Biochemist: The target is a mercuric resistance operon regulatory protein from Psychrobacter: MDIGEVARRTGLTPATLRYYEKFGLIQSVGRSGLRRVFHNNVVVKLKLIILLKDNCFTLQEIKEMSDRDEVDRQFLLAKTKELNRRVEELTVVCDTLSHIVQCPEQDVFDCDSFQHLLNKKGVSEV

The starting minibinder is: DPETIAEILRILTKADIVRKAIIAAIRAMIRDGDFSKKSYRKLLRLVEEYRSLQMQFIGVLERVIRDIDDANNN

Predicted complex (target, then binder):
């Protein structure tokens, strides 16, 4: 599969794919003329990389996990802490939306309890 | 291990779909000027689903940590 097809299937640019190869996240298996060719399974690997980046992983961390047979316990603990903070932020959003749905006012911005809710950390007790 | 990676991929793929649905719902509310309680209730359900998927991902990572801890305790 050439670099152009990989780019089209993953939504990444050829420049990004060349950077990921230089960085060591992916490897070409040859060339067709001047174009890099990759194993067909590279698309699944790239999709996983993209999803991990969206979920608090850096490219360096992804590379280190890929290069090793084992996962560091302290690294996983740090990631769970980071993800739990994201869950707390989502909880605040859920509480805000729940308050909006339950507010008796037709215009949410006129609701004083909406403003008080925005000052609370991750709790829907209003 | 390959089973854990497959589970993570499934969870995060679903999370990506839901995240895109959240963005689309917000854009539709803005485009249509529809800030009704019905629209906010739909958005609430989507954000709750996204949070649940993030918690499932954390659960997988916590299971991996427990497996490491169990191996160390023999």
């Amino acid at each position: 599969m050439d670099i152009g097809e990989v780019a089209r299937r993953t939504g990444l640019t050829p420049a990004t794919l060349r950077y990921y190869e230089k960085f060591g996240l992916i490897q070409s298996v040859g060339r067709s003329g001047l174009r890099r060719v990759f194993h067909n399974n590279v698309v699944v690997k790239l999709k996983l990389i993209i999803l991990l980046k969206d979920n608090c992983f850096t490219l360096q961390e992804i590379k280190e996990m890929s290069d090793r047979d084992e996962v560091d316990r302290q690294f996983l603990l740090a990631k769970t802490k980071e993800l739990n903070r994201r869950v707390e932020e989502l909880t605040v959003v859920c509480d805000t939306l729940s308050h909006i749905v339950q507010c008796p006012e037709q215009d949410v911005f006129d609701c004083d309890s909406f403003q008080h809710l925005l000052n609370k950390k991750g709790v829907s007790e209003v | 291990d390959p089973e854990t990676i497959a589970e993570i991929l499934r969870i995060l793929t679903k999370a990506d779909i839901v995240r895109k649905a959240i963005i689309a719902a917000i854009r539709a509310m803005i485009r249509d000027g529809d800030f009704s309680k019905k629209s906010y209730r739909k958005l609430l359900r989507l954000v709750e689903e996204y949070r649940s998927l993030q918690m499932q991902f954390i659960g997988v990572l916590e299971r991996v940590i427990r497996d490491i801890d169990d191996a160390n305790n023999n």

Where do they meet?

Structural biologist: The binder's second helix lies along a largely hydrophobic helical stretch of the target, from R73 to V101, while its first helix sits near target L48 and L51. All structures and binding changes here are predicted, not measured. Each design is compared with the incumbent, the best so far.

Biochemist: Take L43→F, L44→V and I65→T. Both leucines touch target L97, L44 also meets C94 and S98, and I65 meets R73, L76 and L77. Tell me if this compromises binding.

Structural biologist: Yes, severely, in the prediction. No reliable complex emerges, so I can't apportion blame.

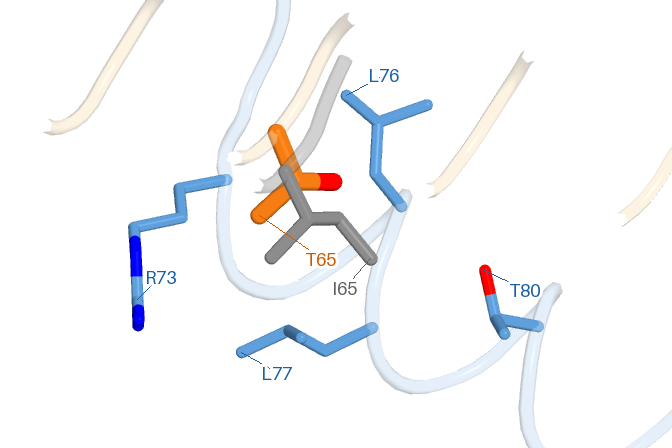
I65→T near target R73, L76, L77 and T80, with the old side chain gray, the new orange and the target blue. Each close-up shows one of several predicted models, with close polar atoms joined by dashes; the text goes by what most predictions agree on, which may be fewer bonds.

Biochemist: Do L9→F and L61→I weaken or strengthen the association? L9 rests on target L48, and L61 on T80.

Structural biologist: They strengthen it in the model, giving a new incumbent. F9 spans target K47, L48 and L51, while I61 adds L76. Either could help by burying more nonpolar surface.

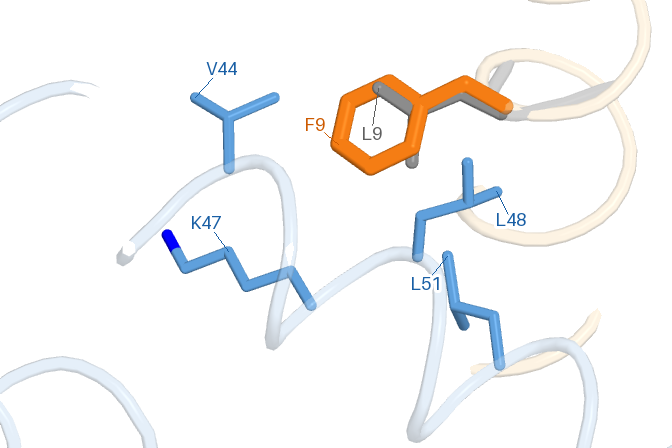
L9→F near target V44, K47, L48 and L51.

Biochemist: L53 has no lasting target contact. Is L53→Y bad news?

Structural biologist: No, good news: predicted binding rises, and we keep it. Y53 stays clear of the target too, so contacts don't explain the gain.

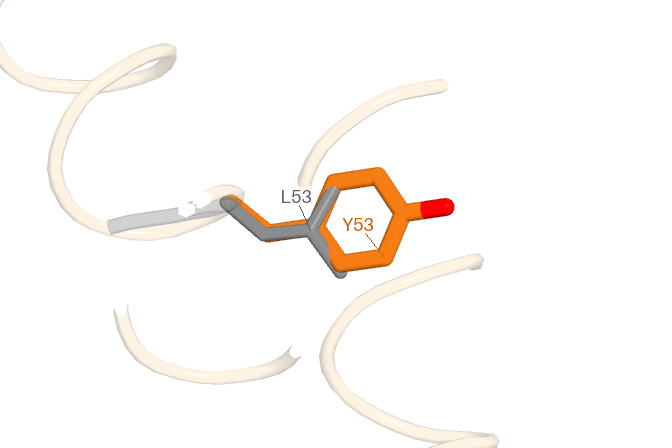
L53→Y, with no target residue close enough to draw.

Biochemist: Tell me if F9→V, L12→V and L44→P compromise binding. F9 covers target K47, L48 and L51; L12 meets L51 and N55; L44 meets C94, L97 and S98.

Structural biologist: Yes, the predicted loss is large, with no trustworthy docking. Proline may disrupt the second helix, and the valines have less reach.

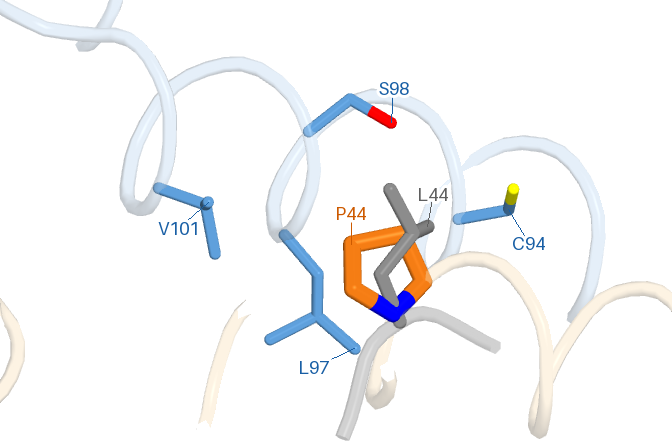
L44→P near target C94, L97, S98 and V101.

Biochemist: R51 touches target V87, L90 and C94 and hydrogen-bonds to T91; I65 contacts R73, L76 and L77. Do R51→Y and I65→M weaken or strengthen binding?

Structural biologist: They weaken it in the model. M65 keeps the same partners, but Y51 loses C94 and the hydrogen bond, and binder Q54 leaves target R86. I suspect Y51, though it isn't isolated.

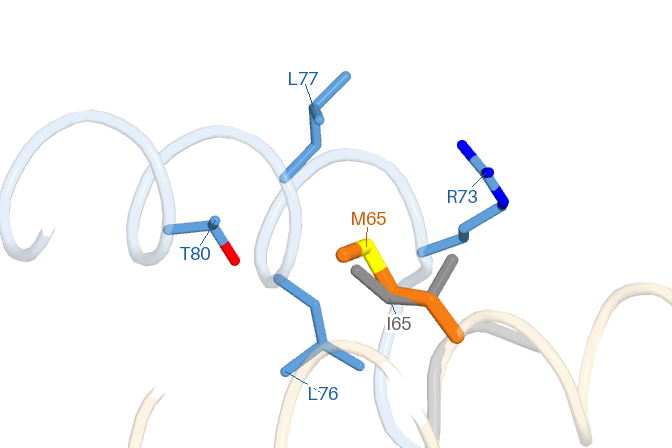
I65→M near target R73, L76, L77 and T80.

Biochemist: M55 leans on target V87. Is M55→L bad news?

Structural biologist: It's neutral news, as predicted, so the incumbent stays. Leucine also reaches V87, apparently offering equivalent hydrophobic cover.

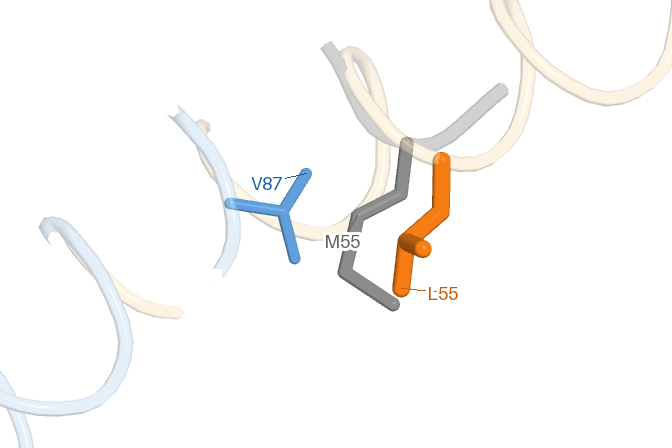
M55→L beside target V87.

Biochemist: Q54 hydrogen-bonds to target N55 and touches R86. Tell me if Q54→Y compromises binding.

Structural biologist: Yes, predicted binding falls. Y54 keeps both interactions and adds target L83, and binder R19 gains a salt bridge to target D54. But binder F57 loses target N55, so the ring may crowd its neighbour.

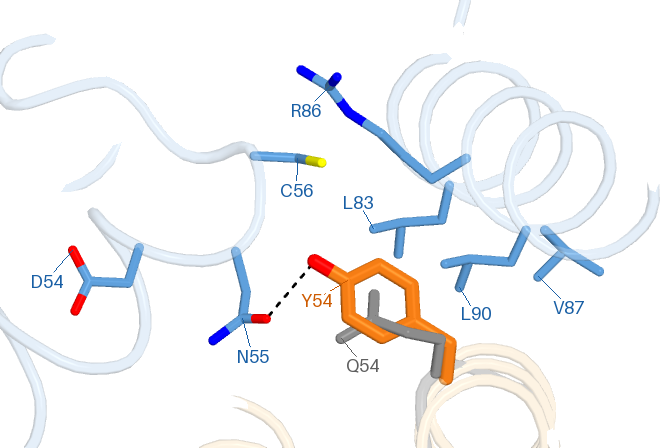
Q54→Y near target D54, N55, L83 and R86.

Biochemist: Binder F57 nestles against target N55, F57 and L83. Does F57→L weaken or strengthen the association?

Structural biologist: It weakens it greatly in the model. Leucine retains only L83, and binder Q54 loses its hydrogen bond to target N55. The aromatic ring probably fills a space leucine cannot.

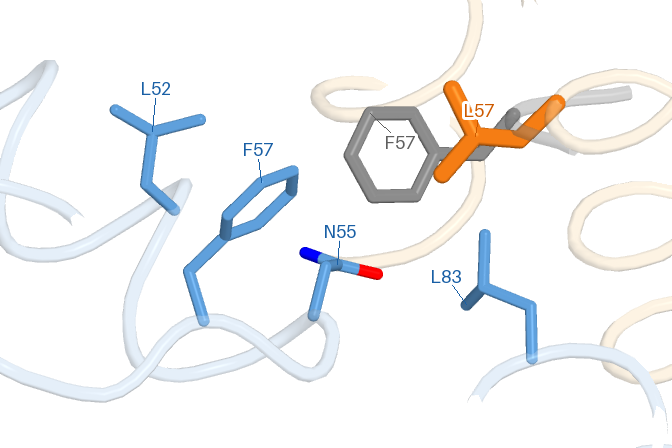
Binder F57→L near target L52, N55, F57 and L83.

Biochemist: Is pairing that F57→L with L44→V bad news? L44 ordinarily meets target C94, L97 and S98.

Structural biologist: Yes, predicted binding suffers badly. V44 holds only target L97, and L57 only L83, while the first helix's contacts shift. F57→L alone could account for a loss this large.

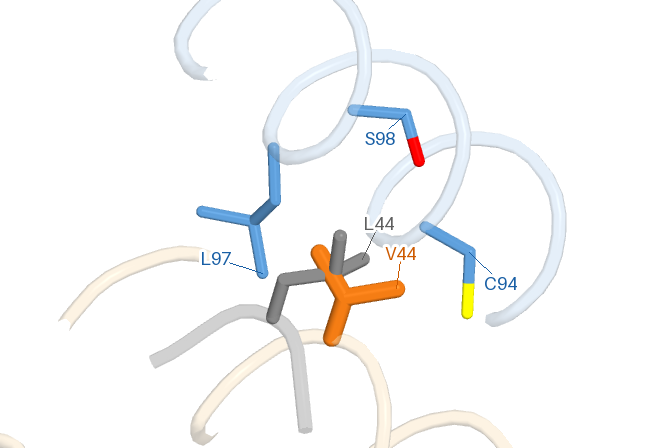
L44→V near target C94, L97 and S98.

Biochemist: Tell me if I8→Q and L44→I compromise binding. I8 grazes target L48 and L52; L44 has those same partners.

Structural biologist: Yes, the model binds less well. Q8 drops out of contact, I44 keeps only target L97, and binder V47 loses L97. Branching near the backbone may fit poorly at 44, though Q8 could contribute.

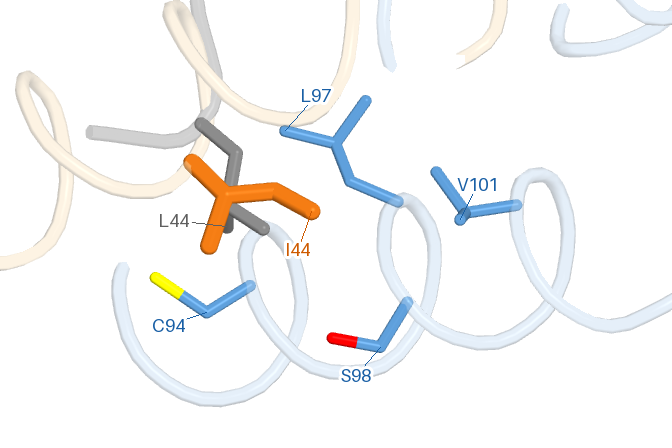
L44→I near target C94, L97, S98 and V101.

Biochemist: F9 covers target K47, L48 and L51, and I61 touches L76 and T80. Does reverting with F9→L and I61→L weaken or strengthen binding?

Structural biologist: It weakens predicted binding. L9 merely brushes target V44, L48 and L51, and L61 loses L76. That supports the earlier pair without separating their contributions.

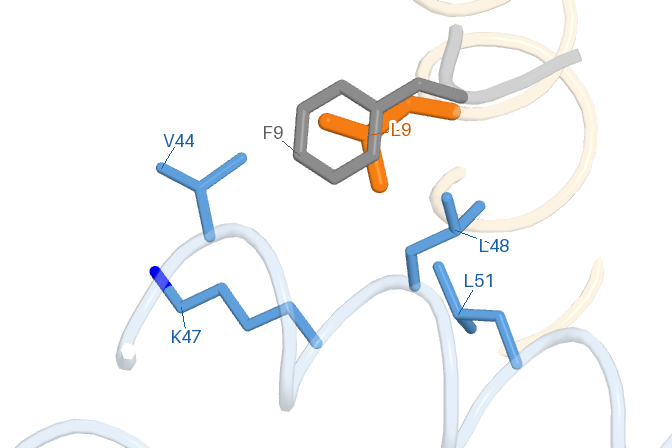
F9→L near target V44, K47, L48 and L51.

Biochemist: Is L44→I with I68→E bad news? L44 meets target C94, L97 and S98; I68 skims V71, R73 and L76.

Structural biologist: Yes, predicted binding suffers. I44 again keeps only target L97, which binder V47 again loses. E68 touches target V71, and binder V64 trades L76 for V71. The repetition suggests isoleucine's shape is a problem at 44.

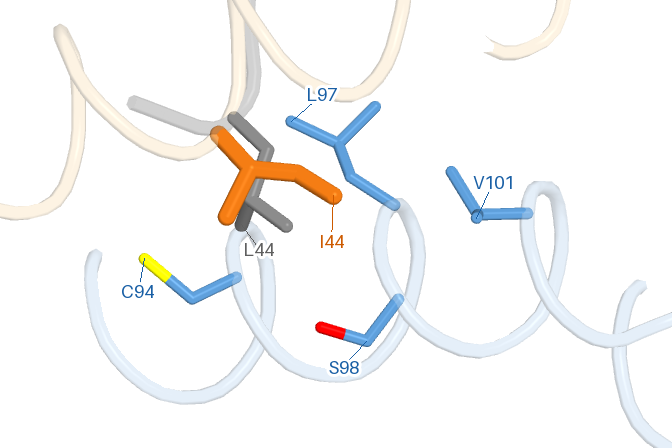
L44→I beside target C94, L97, S98 and V101.

Biochemist: Tell me if D1→N, F35→A and M55→L compromise binding. The first two are loop residues without persistent target contacts; M55 touches target V87.

Structural biologist: They don't; they strengthen predicted binding, and this becomes the incumbent. N1 stays clear, A35 grazes target F109, and L55 keeps V87. M55→L alone was neutral, so the loop changes may matter, but contacts hardly explain it.

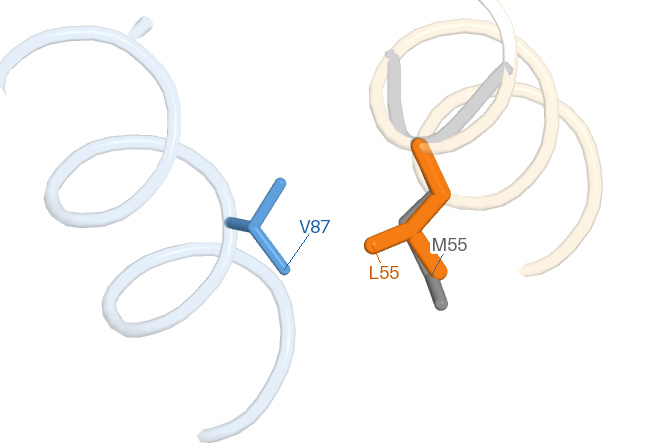
M55→L next to target V87.

Biochemist: Y40 lies against target L97, I100 and F114, and binder F57 against target N55, F57 and L83. Do Y40→V and F57→V weaken or strengthen binding?

Structural biologist: They weaken it sharply in the prediction. V40 swaps F114 for V101, V57 only brushes L83, and binder I61 loses target T80. Losing the ring at 57 is probably costly again; V40's share is unclear.

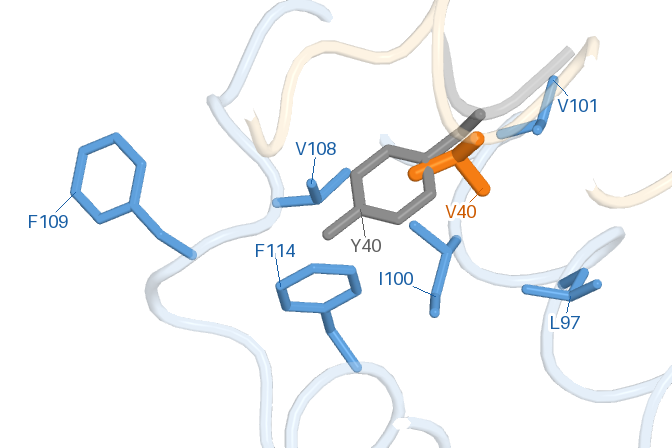
Y40→V near target L97, I100, V101 and F114.

Biochemist: Are I26→F, Y40→F and I68→L bad news? I26 is off the interface, Y40 meets target L97, I100 and F114, and I68 now touches R73.

Structural biologist: No, the prediction is neutral, so the incumbent stands. F26 stays away, L68 keeps R73, and F40 exchanges F114 for V108. The hydroxyl at 40 looks dispensable.

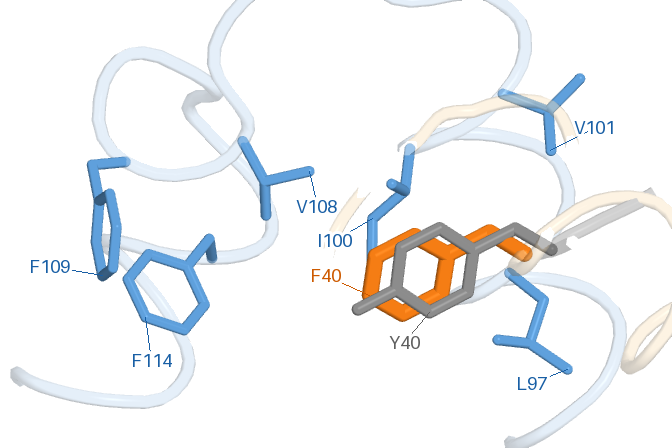
Y40→F near target L97, I100, V108 and F114.

Biochemist: Tell me if I26→M and D69→S compromise binding. I26 has no regular partner; D69 forms a salt bridge with target R73.

Structural biologist: No, predicted binding is intact, and the incumbent remains. M26 stays clear, binder R19 picks up target V126, and S69 hydrogen-bonds to R73, perhaps replacing the salt bridge adequately.

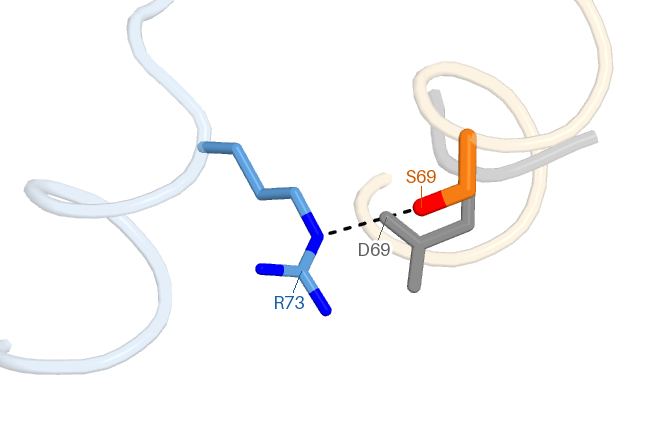
D69→S beside target R73.

Biochemist: E48 touches target C94. Does E48→Q weaken or strengthen the association?

Structural biologist: Neither, in the model, so we keep E48. Q48 just grazes C94, and binder Y40 loses target F114. The charge seems unnecessary.

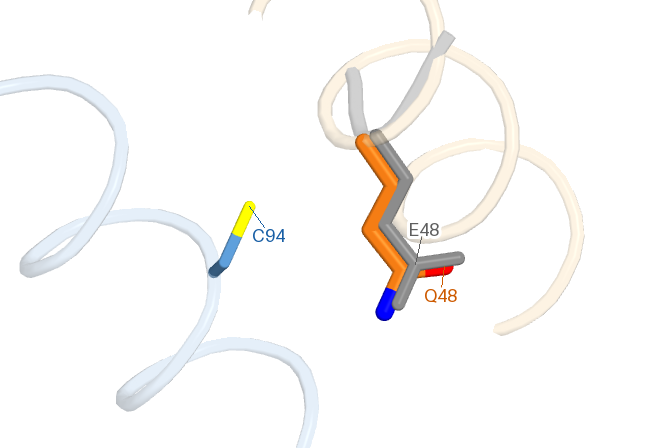
E48→Q beside target C94.

Biochemist: Are I22→E and I58→V bad news? I22 lies outside the interface; I58 meets target L83 and N84.

Structural biologist: No, predicted binding is about level, and the incumbent holds. E22 finds no partner, and V58 retains L83 but loses N84, apparently a minor contact.

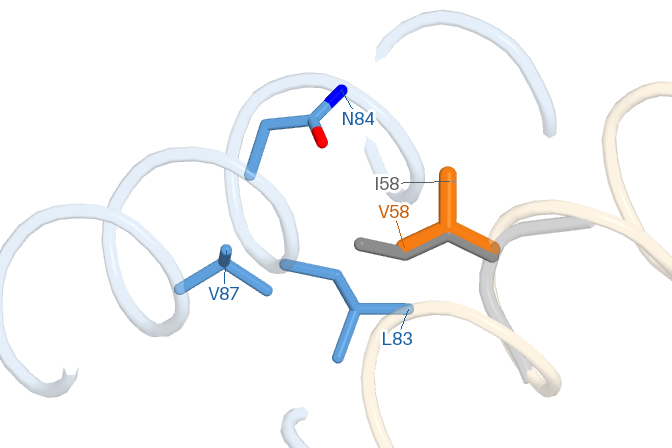
I58→V near target L83, N84 and V87.

Biochemist: Which design is best overall?

Structural biologist: The one carrying D1→N, L9→F, F35→A, L53→Y, M55→L and L61→I. Its modelled interface is confident, and its predicted binding is far better than the start's: NPETIAEIFRILTKADIVRKAIIAAIRAMIRDGDASKKSYRKLLRLVEEYRSYQLQFIGVIERVIRDIDDANNN

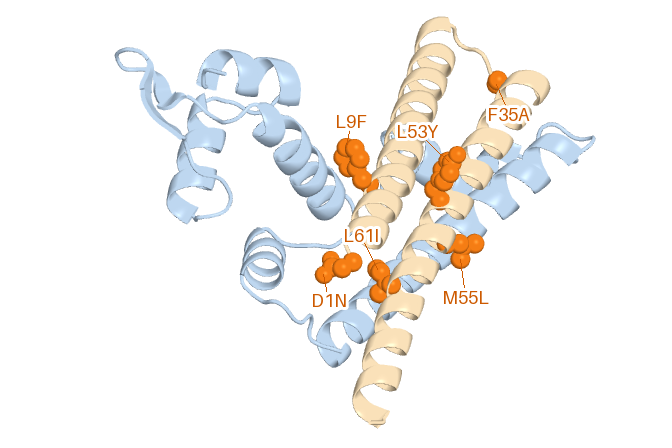
The final complex, target pale blue and binder pale orange, with side chains that differ from the start as orange spheres.

Biochemist: What does this target want from a binder?

Structural biologist: The predictions favor a long hydrophobic helical face. The clearest requirement is binder F57, against target N55, F57 and L83. They also favor L44 against target C94, L97 and S98, and F9 with I61, covering the target's L48 and L76 patches, though these never change alone. Binder Q54 and R51 supply hydrogen bonds to target N55 and T91. Y53 and the N1, A35, L55 combination are favored for unclear reasons.

There is latitude for either aromatic at 40, methionine or leucine at 55, valine at 58, and neutral polar residues at 48 and 69. The predictions argue against smaller aliphatic residues at 57, tyrosine at 54 and, less directly, tyrosine at 51 and valine, isoleucine or proline at 44.